Designing a nanobody against a DUF7673 domain

The chemical problem at this site was a helix that mixed hydrocarbon with charge. Valine and isoleucine lay beside lysine, arginine and glutamate, with polar loops nearby, so a binder had to cover nonpolar surface without stranding charged groups. The target was a DUF7673 domain-containing protein from Pseudomonadota, possibly one domain of a longer chain.

Target sequence: METTQLEALKRLWVIAQGTSGQCRRVAGFLLCLYNGQRFPFDMTEFRGLDSDIFKDCLQVLILDYNPKKEIHELLNLSSNDFEKLAIDWQIEAKNN

Starting nanobody: EVQLVESGGGLVQAGGSLRLSCVASGIISRSNVMAWYRQPPGNERDWVATILEKYVSYADSVKGRFTVSRDNAKNTLYLQMNSLEPEDTATYYCWDQNNNIWGQGTLVTVSS

Modelled complex:
Amino acid sequence: METTQLEALKRLWVIAQGTSGQCRRVAGFLLCLYNGQRFPFDMTEFRGLDSDIFKDCLQVLILDYNPKKEIHELLNLSSNDFEKLAIDWQIEAKNN
Amino acid sequence: EVQLVESGGGLVQAGGSLRLSCVASGIISRSNVMAWYRQPPGNERDWVATILEKYVSYADSVKGRFTVSRDNAKNTLYLQMNSLEPEDTATYYCWDQNNNIWGQGTLVTVSS
């Protein structure tokens, strides 16, 4: 059985590929963990999530606190998959 | 070791339907993220759909026409493809994202 945090990350990834407003908020959260300098996340976006989705976000924060791998690697994805996620949602990277 | 085998591909007329199956030869956790991808001839592999338990997401190009389902008792993932169009012609791949295991693919050809 996989850890609670990894299961939460998997659920959030599938949700982020959806089409609703919550799905966009989850995509923004995951993009921030992927590259927070380019994809900052407004923490008040959590207020727009159902409680179970919000709790999954908390589990992923625990997972990413001491990471051995990037979140896209934990999902067996590449950085290109996350770059495409940003393009699909039209989430613009922040210029440094 | 888990292996994935796709089947159900073939030649079909535009407007027709096919049901693809992906059978696992080993034990796959019900919590595995499973996906369908397709590779049109001469093109890159494109995402079609992803499923985890009750959560399913579809590419815009197939939404409303394709349905993913899962029979956990048979270790089988299905892709029901309706209203097929020639642009759906591709080799269809099943992917176990958790284990990073791909099937060998099944060819779907949609003729006009």

Every structure and outcome below reflects a model's prediction rather than a laboratory measurement. Numbering runs sequentially along each chain, without an antibody scheme.

At the start, the binder's CDR1 and CDR2 loops faced the target helix from Lys10 to Gln17, while CDR3 met the target's Leu75, Asn76 and Leu77. Each variant was built on, and compared with, the best design so far. Substitutions always refer to the binder.

1. T50D replaced a CDR2 threonine that rested on the target's Val14 and hydrogen-bonded to its Gln17. As I read the prediction, this was a loss for binding. The model could not place the variant reliably, perhaps because a carboxylate is costly to bury beside valine.

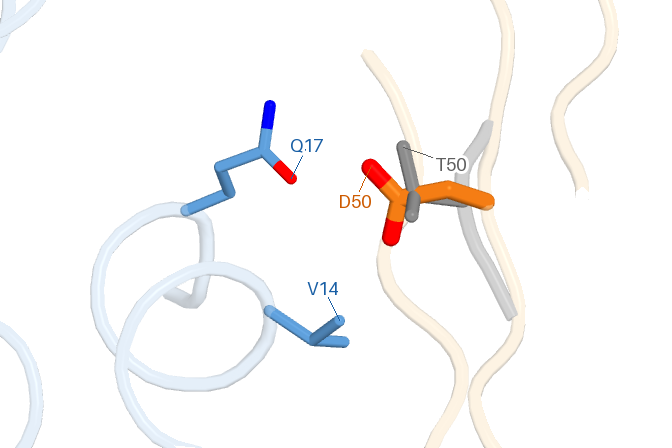
T50D near the target's Val14 and Gln17, with the old side chain gray, the new one orange and target residues blue. These views use one predicted model apiece and draw its polar contacts as dashes; only those that persist from model to model count as bonds in the text.

2. V33N, S57E, Q97N and N98Y came together. On the target, Val33 had touched Lys10 and Val14, Ser57 had hydrogen-bonded to the Val14 and Gly18 backbone, Gln97 to Leu75 and Asn76, and Asn98 to Asn76. Following these substitutions, the complex showed impaired predicted binding. No dependable arrangement emerged, and with all three loops altered, no single cause could be assigned.

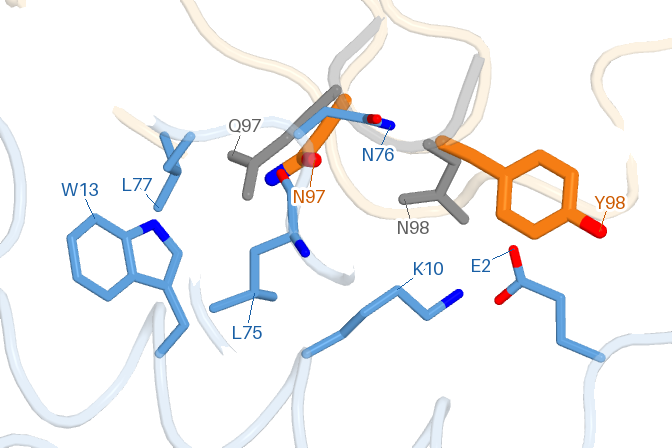
Q97N and N98Y with the target's Lys10, Leu75, Asn76 and Leu77.

3. T50S and N100F changed the threonine at the target's Val14 and Gln17 and a CDR3 asparagine lying against its Asn76. In a word, the prediction was worse. The binder's position became uncertain. Serine kept the hydroxyl but lacked threonine's methyl, which may have mattered, although the phenylalanine could equally have been responsible.

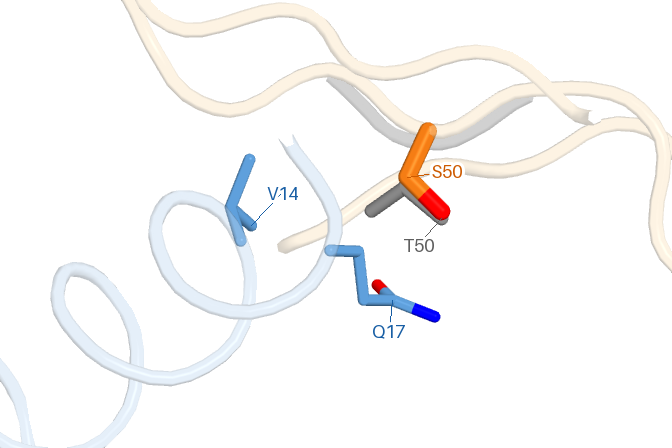
T50S beside the target's Val14 and Gln17.

4. S31W, Q97L, N98H and N100H altered Ser31, whose backbone hydrogen-bonded to the target's Lys10, and three CDR3 residues gathered around its Asn76. I would count this a predicted loss for binding. No convincing complex formed. Added bulk or the removal of CDR3's amide side chains might explain that.

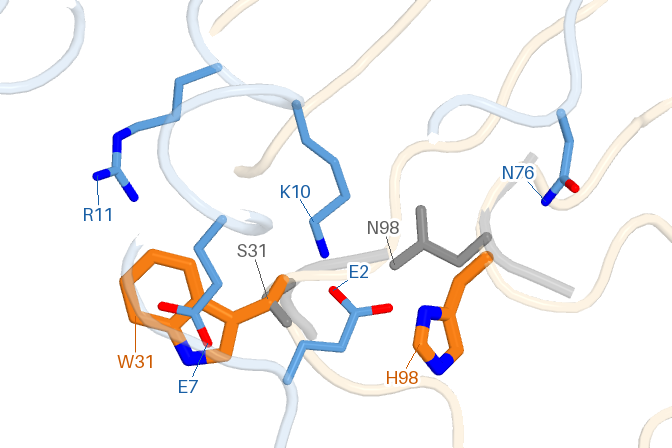
S31W and N98H with the target's Glu7, Lys10, Arg11 and Asn76.

5. L52R replaced a CDR2 leucine nestled against the target's Lys10, Arg11 and Val14. Afterward, modelled binding was impaired, and the docking was unreliable. Leucine could lie along the hydrocarbon stems of lysine and arginine, whereas another positive charge probably repelled their tips.

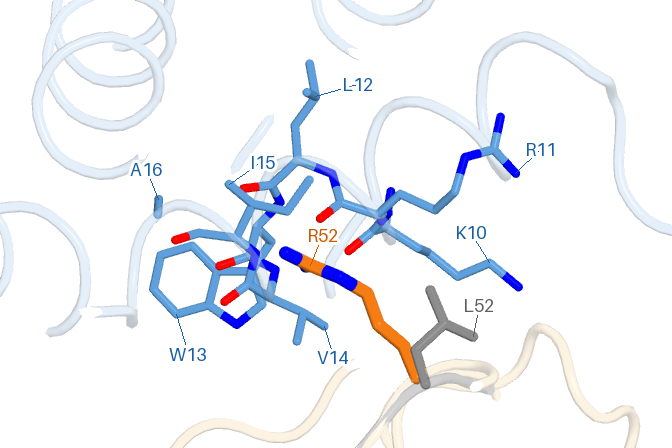
L52R facing the target's Lys10, Arg11 and Val14.

6. Y55R, V56G, N99G and N100Q came next. Tyr55 had covered the target's Arg11, Val14 and Ile15, Val56 had grazed Val14, and Asn99 and Asn100 had bordered Asn76. My one-word summary of the prediction would be worse. The model found no settled fit. Charge near the target's Arg11 and loops loosened by glycine were both plausible causes.

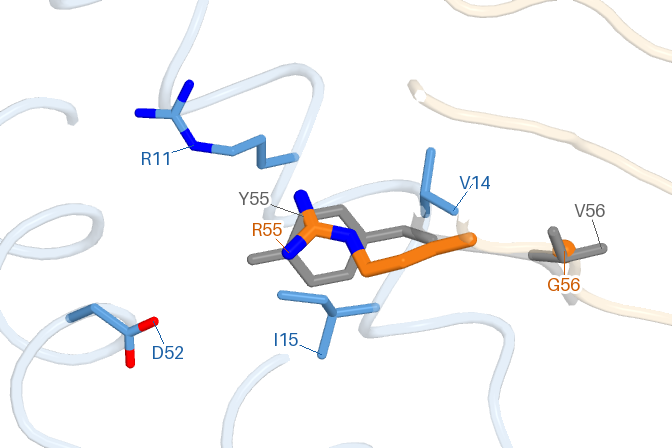
Y55R and V56G near the target's Arg11, Val14 and Ile15.

7. N98R and N100Y replaced two asparagines that contacted the target's Asn76, the first also touching its Lys10. To my eye, this was a non-event for predicted binding. The binder shifted, Tyr100 hydrogen-bonded to the target's Asp81, and Arg98 only brushed Asn76. New contacts with the target's Trp13, Gly18 and Thr19 may have offset those lost at Lys10, Arg11 and Ile15.

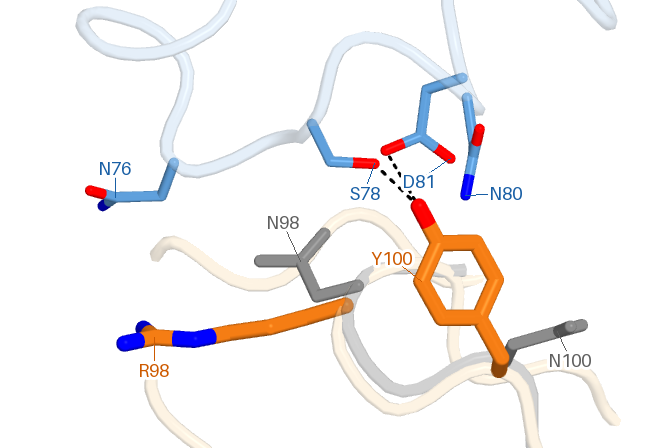
N100Y and N98R with the target's Asn76, Ser78, Asn80 and Asp81.

8. S31Y and Y55G changed the serine at the target's Lys10 and the tyrosine over its Arg11, Val14 and Ile15. Following this pair, predicted binding was impaired. The binder had no clear placement. Glycine could offer no side chain to that patch, though the new tyrosine may also have interfered.

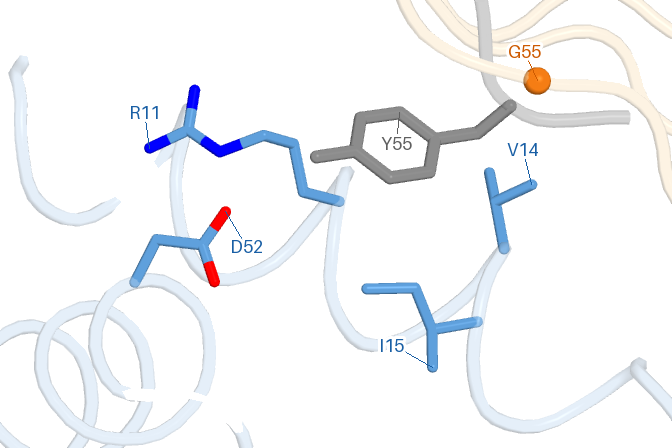
Y55G beside the target's Arg11, Val14 and Ile15.

9. Y55N alone exchanged that same tyrosine, the cover for the target's Val14 and Ile15, for a small amide. The computed verdict, in a word, was worse. The complex was poorly defined, suggesting that a short polar side chain suited this nonpolar patch badly.

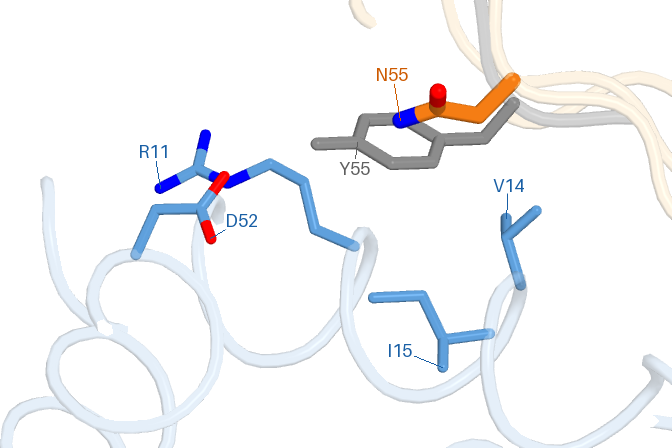
Y55N beside the target's Arg11, Val14 and Ile15.

10. V33L, S57F, Q97W and N98E revisited residues touching the target's Lys10, its Val14, Gln17 and Gly18, and its Leu75 and Asn76. I read the result as a predicted loss for binding. No trustworthy geometry appeared. Large rings may have crowded places where smaller residues had reached the target's backbone.

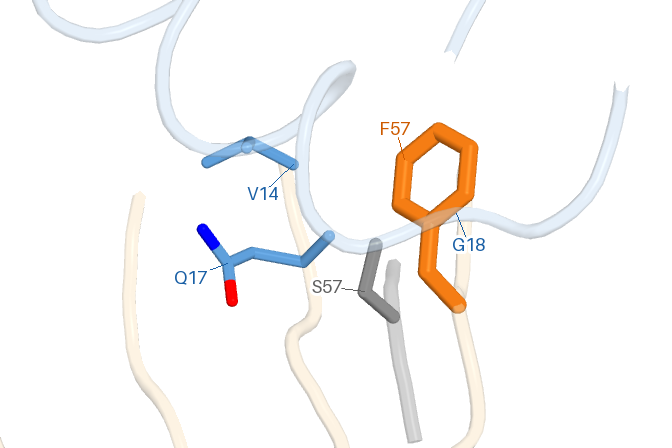
S57F near the target's Val14, Gln17 and Gly18.

11. T50V and Y55I replaced the threonine hydrogen-bonded to the target's Gln17 and the tyrosine over its Arg11, Val14 and Ile15. With both in place, predicted binding was essentially unchanged. Val50 lay against Val14 and Gln17, Ile55 retained Arg11 and Val14, and the binder's Lys63 gained a hydrogen bond to the target's Thr19. Branched hydrocarbon apparently sufficed at both positions. The starting sequence remained the best design so far.

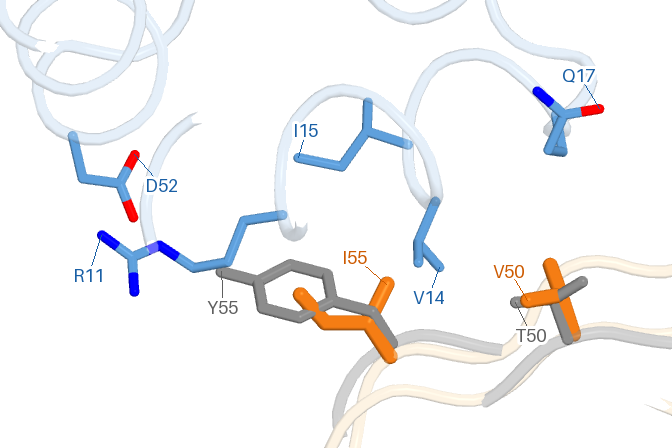
Y55I and T50V with the target's Arg11, Val14, Ile15 and Gln17.

12. N100R lengthened the CDR3 residue beside the target's Asn76 and made it positive. Summed up briefly, the prediction was far better. Arg100 formed a salt bridge with the target's Asp81, and the binder shifted, trading the same surrounding contacts as in variant 7. Tyrosine had only hydrogen-bonded to Asp81 there, so charge pairing plausibly supplied the advantage. N100R was carried forward.

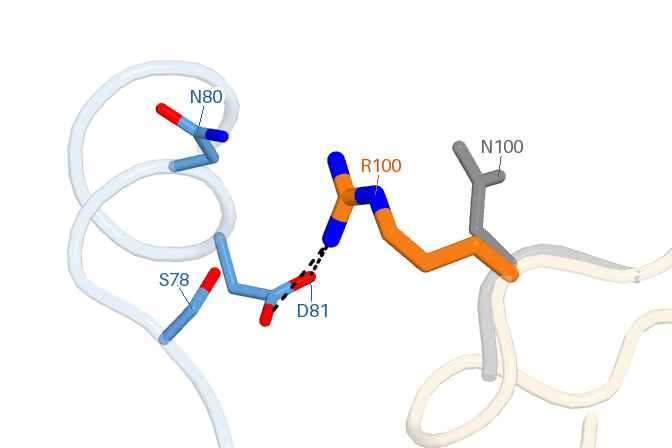
N100R with the target's Ser78, Asn80 and Asp81.

13. N32S and E53M changed Asn32, which had no lasting target contact, and Glu53, which formed a salt bridge with the target's Lys10 while sitting near its like-charged Glu7. As I see it, this was a large predicted loss for binding. The model could no longer position the binder. Losing the salt bridge seemed the likelier cause, though it was not tested alone.

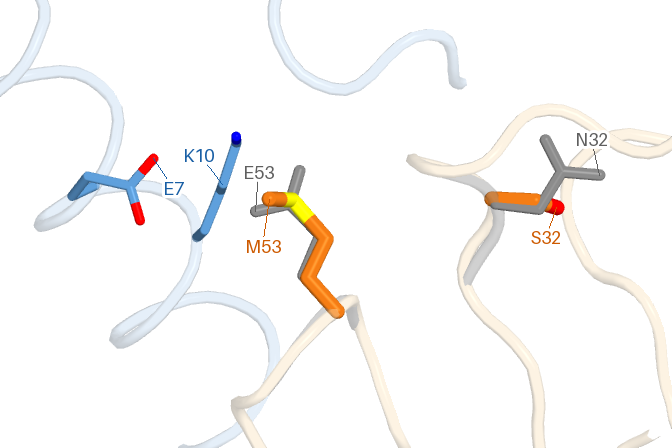
E53M and N32S near the target's Glu7 and Lys10.

14. L52I and Q97H altered the leucine against the target's Lys10 and Val14 and the glutamine that now hydrogen-bonded to its Trp13 and Asp81 and touched Leu77. Following them, predicted binding was severely impaired. No reliable complex remained. Histidine may have failed to reproduce glutamine's bonding geometry, but isoleucine's different branching could also have contributed.

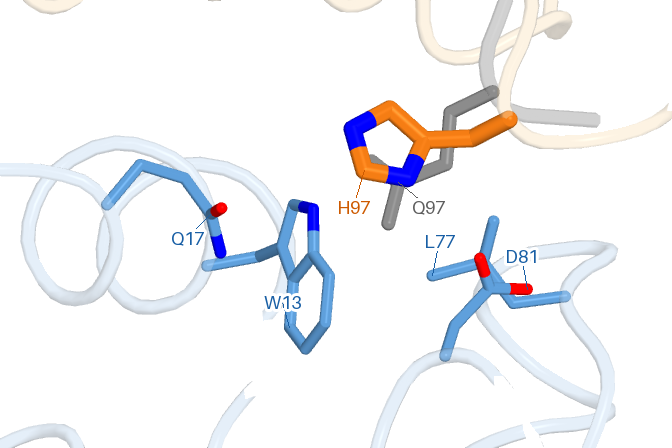
Q97H among the target's Trp13, Gln17, Leu77 and Asp81.

15. N32S returned with N98D. Asn32 had no steady partner, while Asn98 hydrogen-bonded to the backbone of the target's Asn76. My word for this prediction would be neutral. Asp98 formed a salt bridge with the target's Lys10 and still bonded to Asn76, while Ser32 skimmed Lys10. The binder shifted toward the target's Glu7 and Lys10, giving up contacts at Trp13, Gly18 and Thr19, which perhaps cancelled the benefit. Neither substitution was kept at this stage.

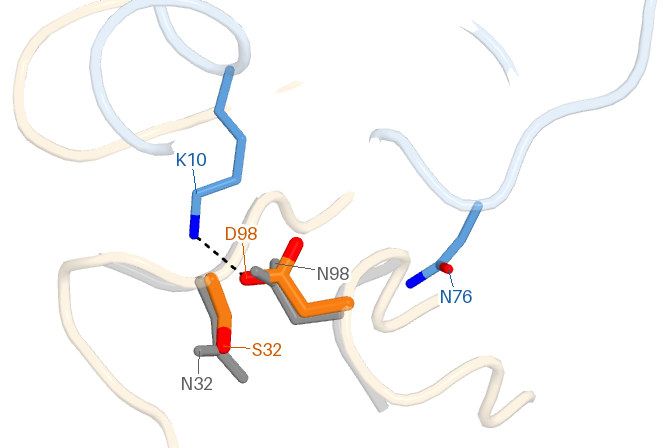
N98D and N32S with the target's Lys10 and Asn76.

16. Y55V was paired with N98D. Tyr55 now hydrogen-bonded to the target's Glu7 and Arg11 and touched Lys10 and Val14, while Asn98 bonded to Asn76. I would call this a predicted gain for binding. The binder shifted, Val55 settled on the target's Val14 and Ile15, and Asp98 paired with Lys10 despite the target's nearby Glu2. Compact hydrocarbon and a matched charge may have worked together, since N98D had brought no net gain alongside N32S. Both substitutions were carried forward.

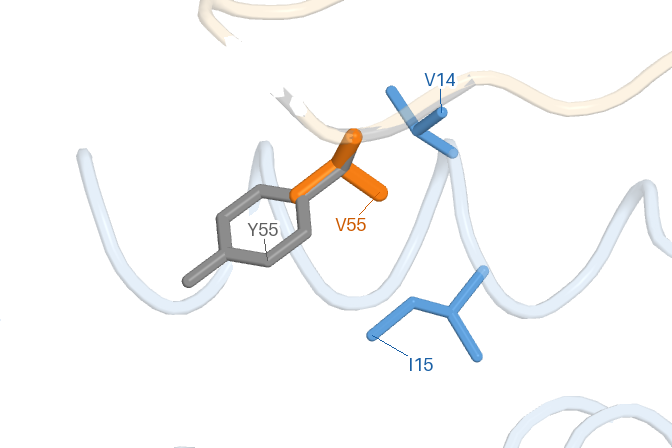
Y55V against the target's Val14 and Ile15.

17. V33I, L52V, V56T and S57A adjusted residues along the target helix. Val33 had touched its Lys10, Leu52 its Lys10 and Arg11, and Val56 the edge of Val14, while Ser57 had hydrogen-bonded to the Val14 and Gly18 backbone. Following these substitutions, the complex showed improved predicted binding. Ile33 and Val52 both reached the target's Val14, Ala57 stayed against Val14 and Gln17, and Thr56 remained peripheral. The binder's Glu53 gained a salt bridge with Arg11. Closer nonpolar packing may have outweighed lost hydrogen bonds, including those from the binder's Thr50 and Gln97. All four were kept, with none individually credited.

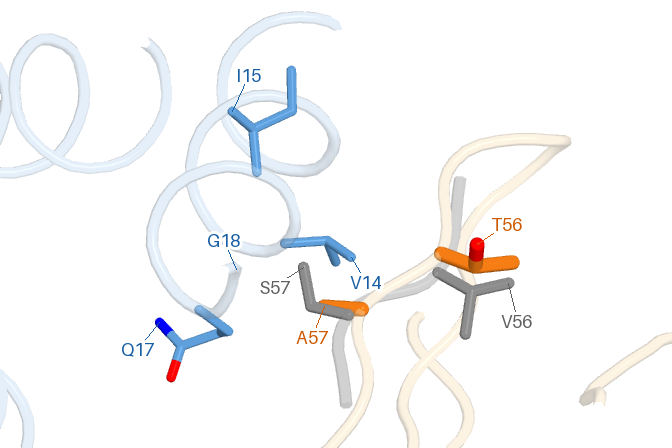
S57A and V56T near the target's Val14, Ile15, Gln17 and Gly18.

18. V55T and D98T replaced the valine on the target's Arg11, Val14 and Ile15 and the aspartate paired with its Lys10. Put in a word, the prediction was worse. Thr55 retained Val14 and Ile15 but lost Arg11, while Thr98 kept the backbone hydrogen bond to Asn76 without the salt bridge. Either the missing charge or a hydroxyl on the nonpolar patch could have outweighed a new hydrogen bond from the binder's Ser31 to the target's Glu2.

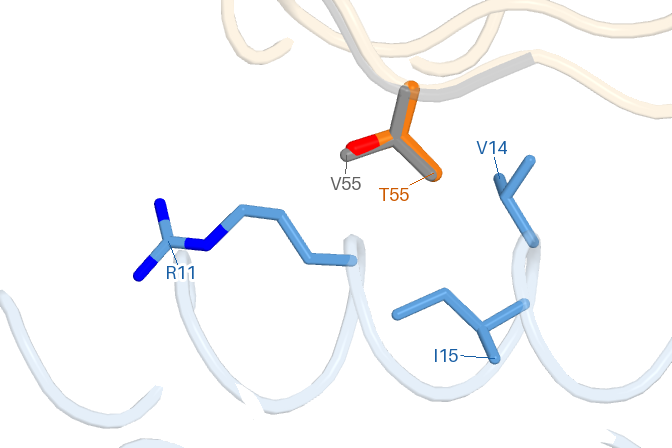
V55T beside the target's Arg11, Val14 and Ile15.

The best design overall was variant 17, carrying V33I, L52V, Y55V, V56T, S57A, N98D and N100R. It had a confidently modelled interface and was predicted to bind far better than the start.

Final sequence: EVQLVESGGGLVQAGGSLRLSCVASGIISRSNIMAWYRQPPGNERDWVATIVEKVTAYADSVKGRFTVSRDNAKNTLYLQMNSLEPEDTATYYCWDQDNRIWGQGTLVTVSS

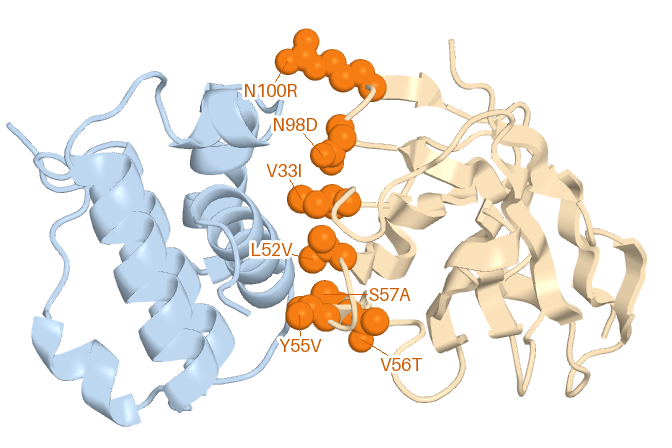
The whole final complex, with the target pale blue, the binder pale orange and side chains that differ from the start as orange spheres.

The predictions favored compact, largely nonpolar side chains around the target's Val14 and Ile15, supplied by the binder's Ile33, Thr50, Val52, Val55 and Ala57. Around that core they favored complementary charge, with the binder's Glu53 facing the target's Arg11 and Asp98 facing Lys10. The binder's Ser31, Lys63 and Gln97 added hydrogen bonds to the target's Glu7, Thr19 and Leu75, respectively. Arginine at binder position 100 gave the clearest single gain, although in the final model it lay against Asn76 and its earlier salt bridge to Asp81 was absent.

The predictions disfavored aspartate at binder position 50, arginine at 52 and asparagine at 55. With less certainty, because other substitutions accompanied them, they also argued against large rings at 31 and 57, replacing Gln97, and removing the acids paired with the target's Lys10 and Arg11.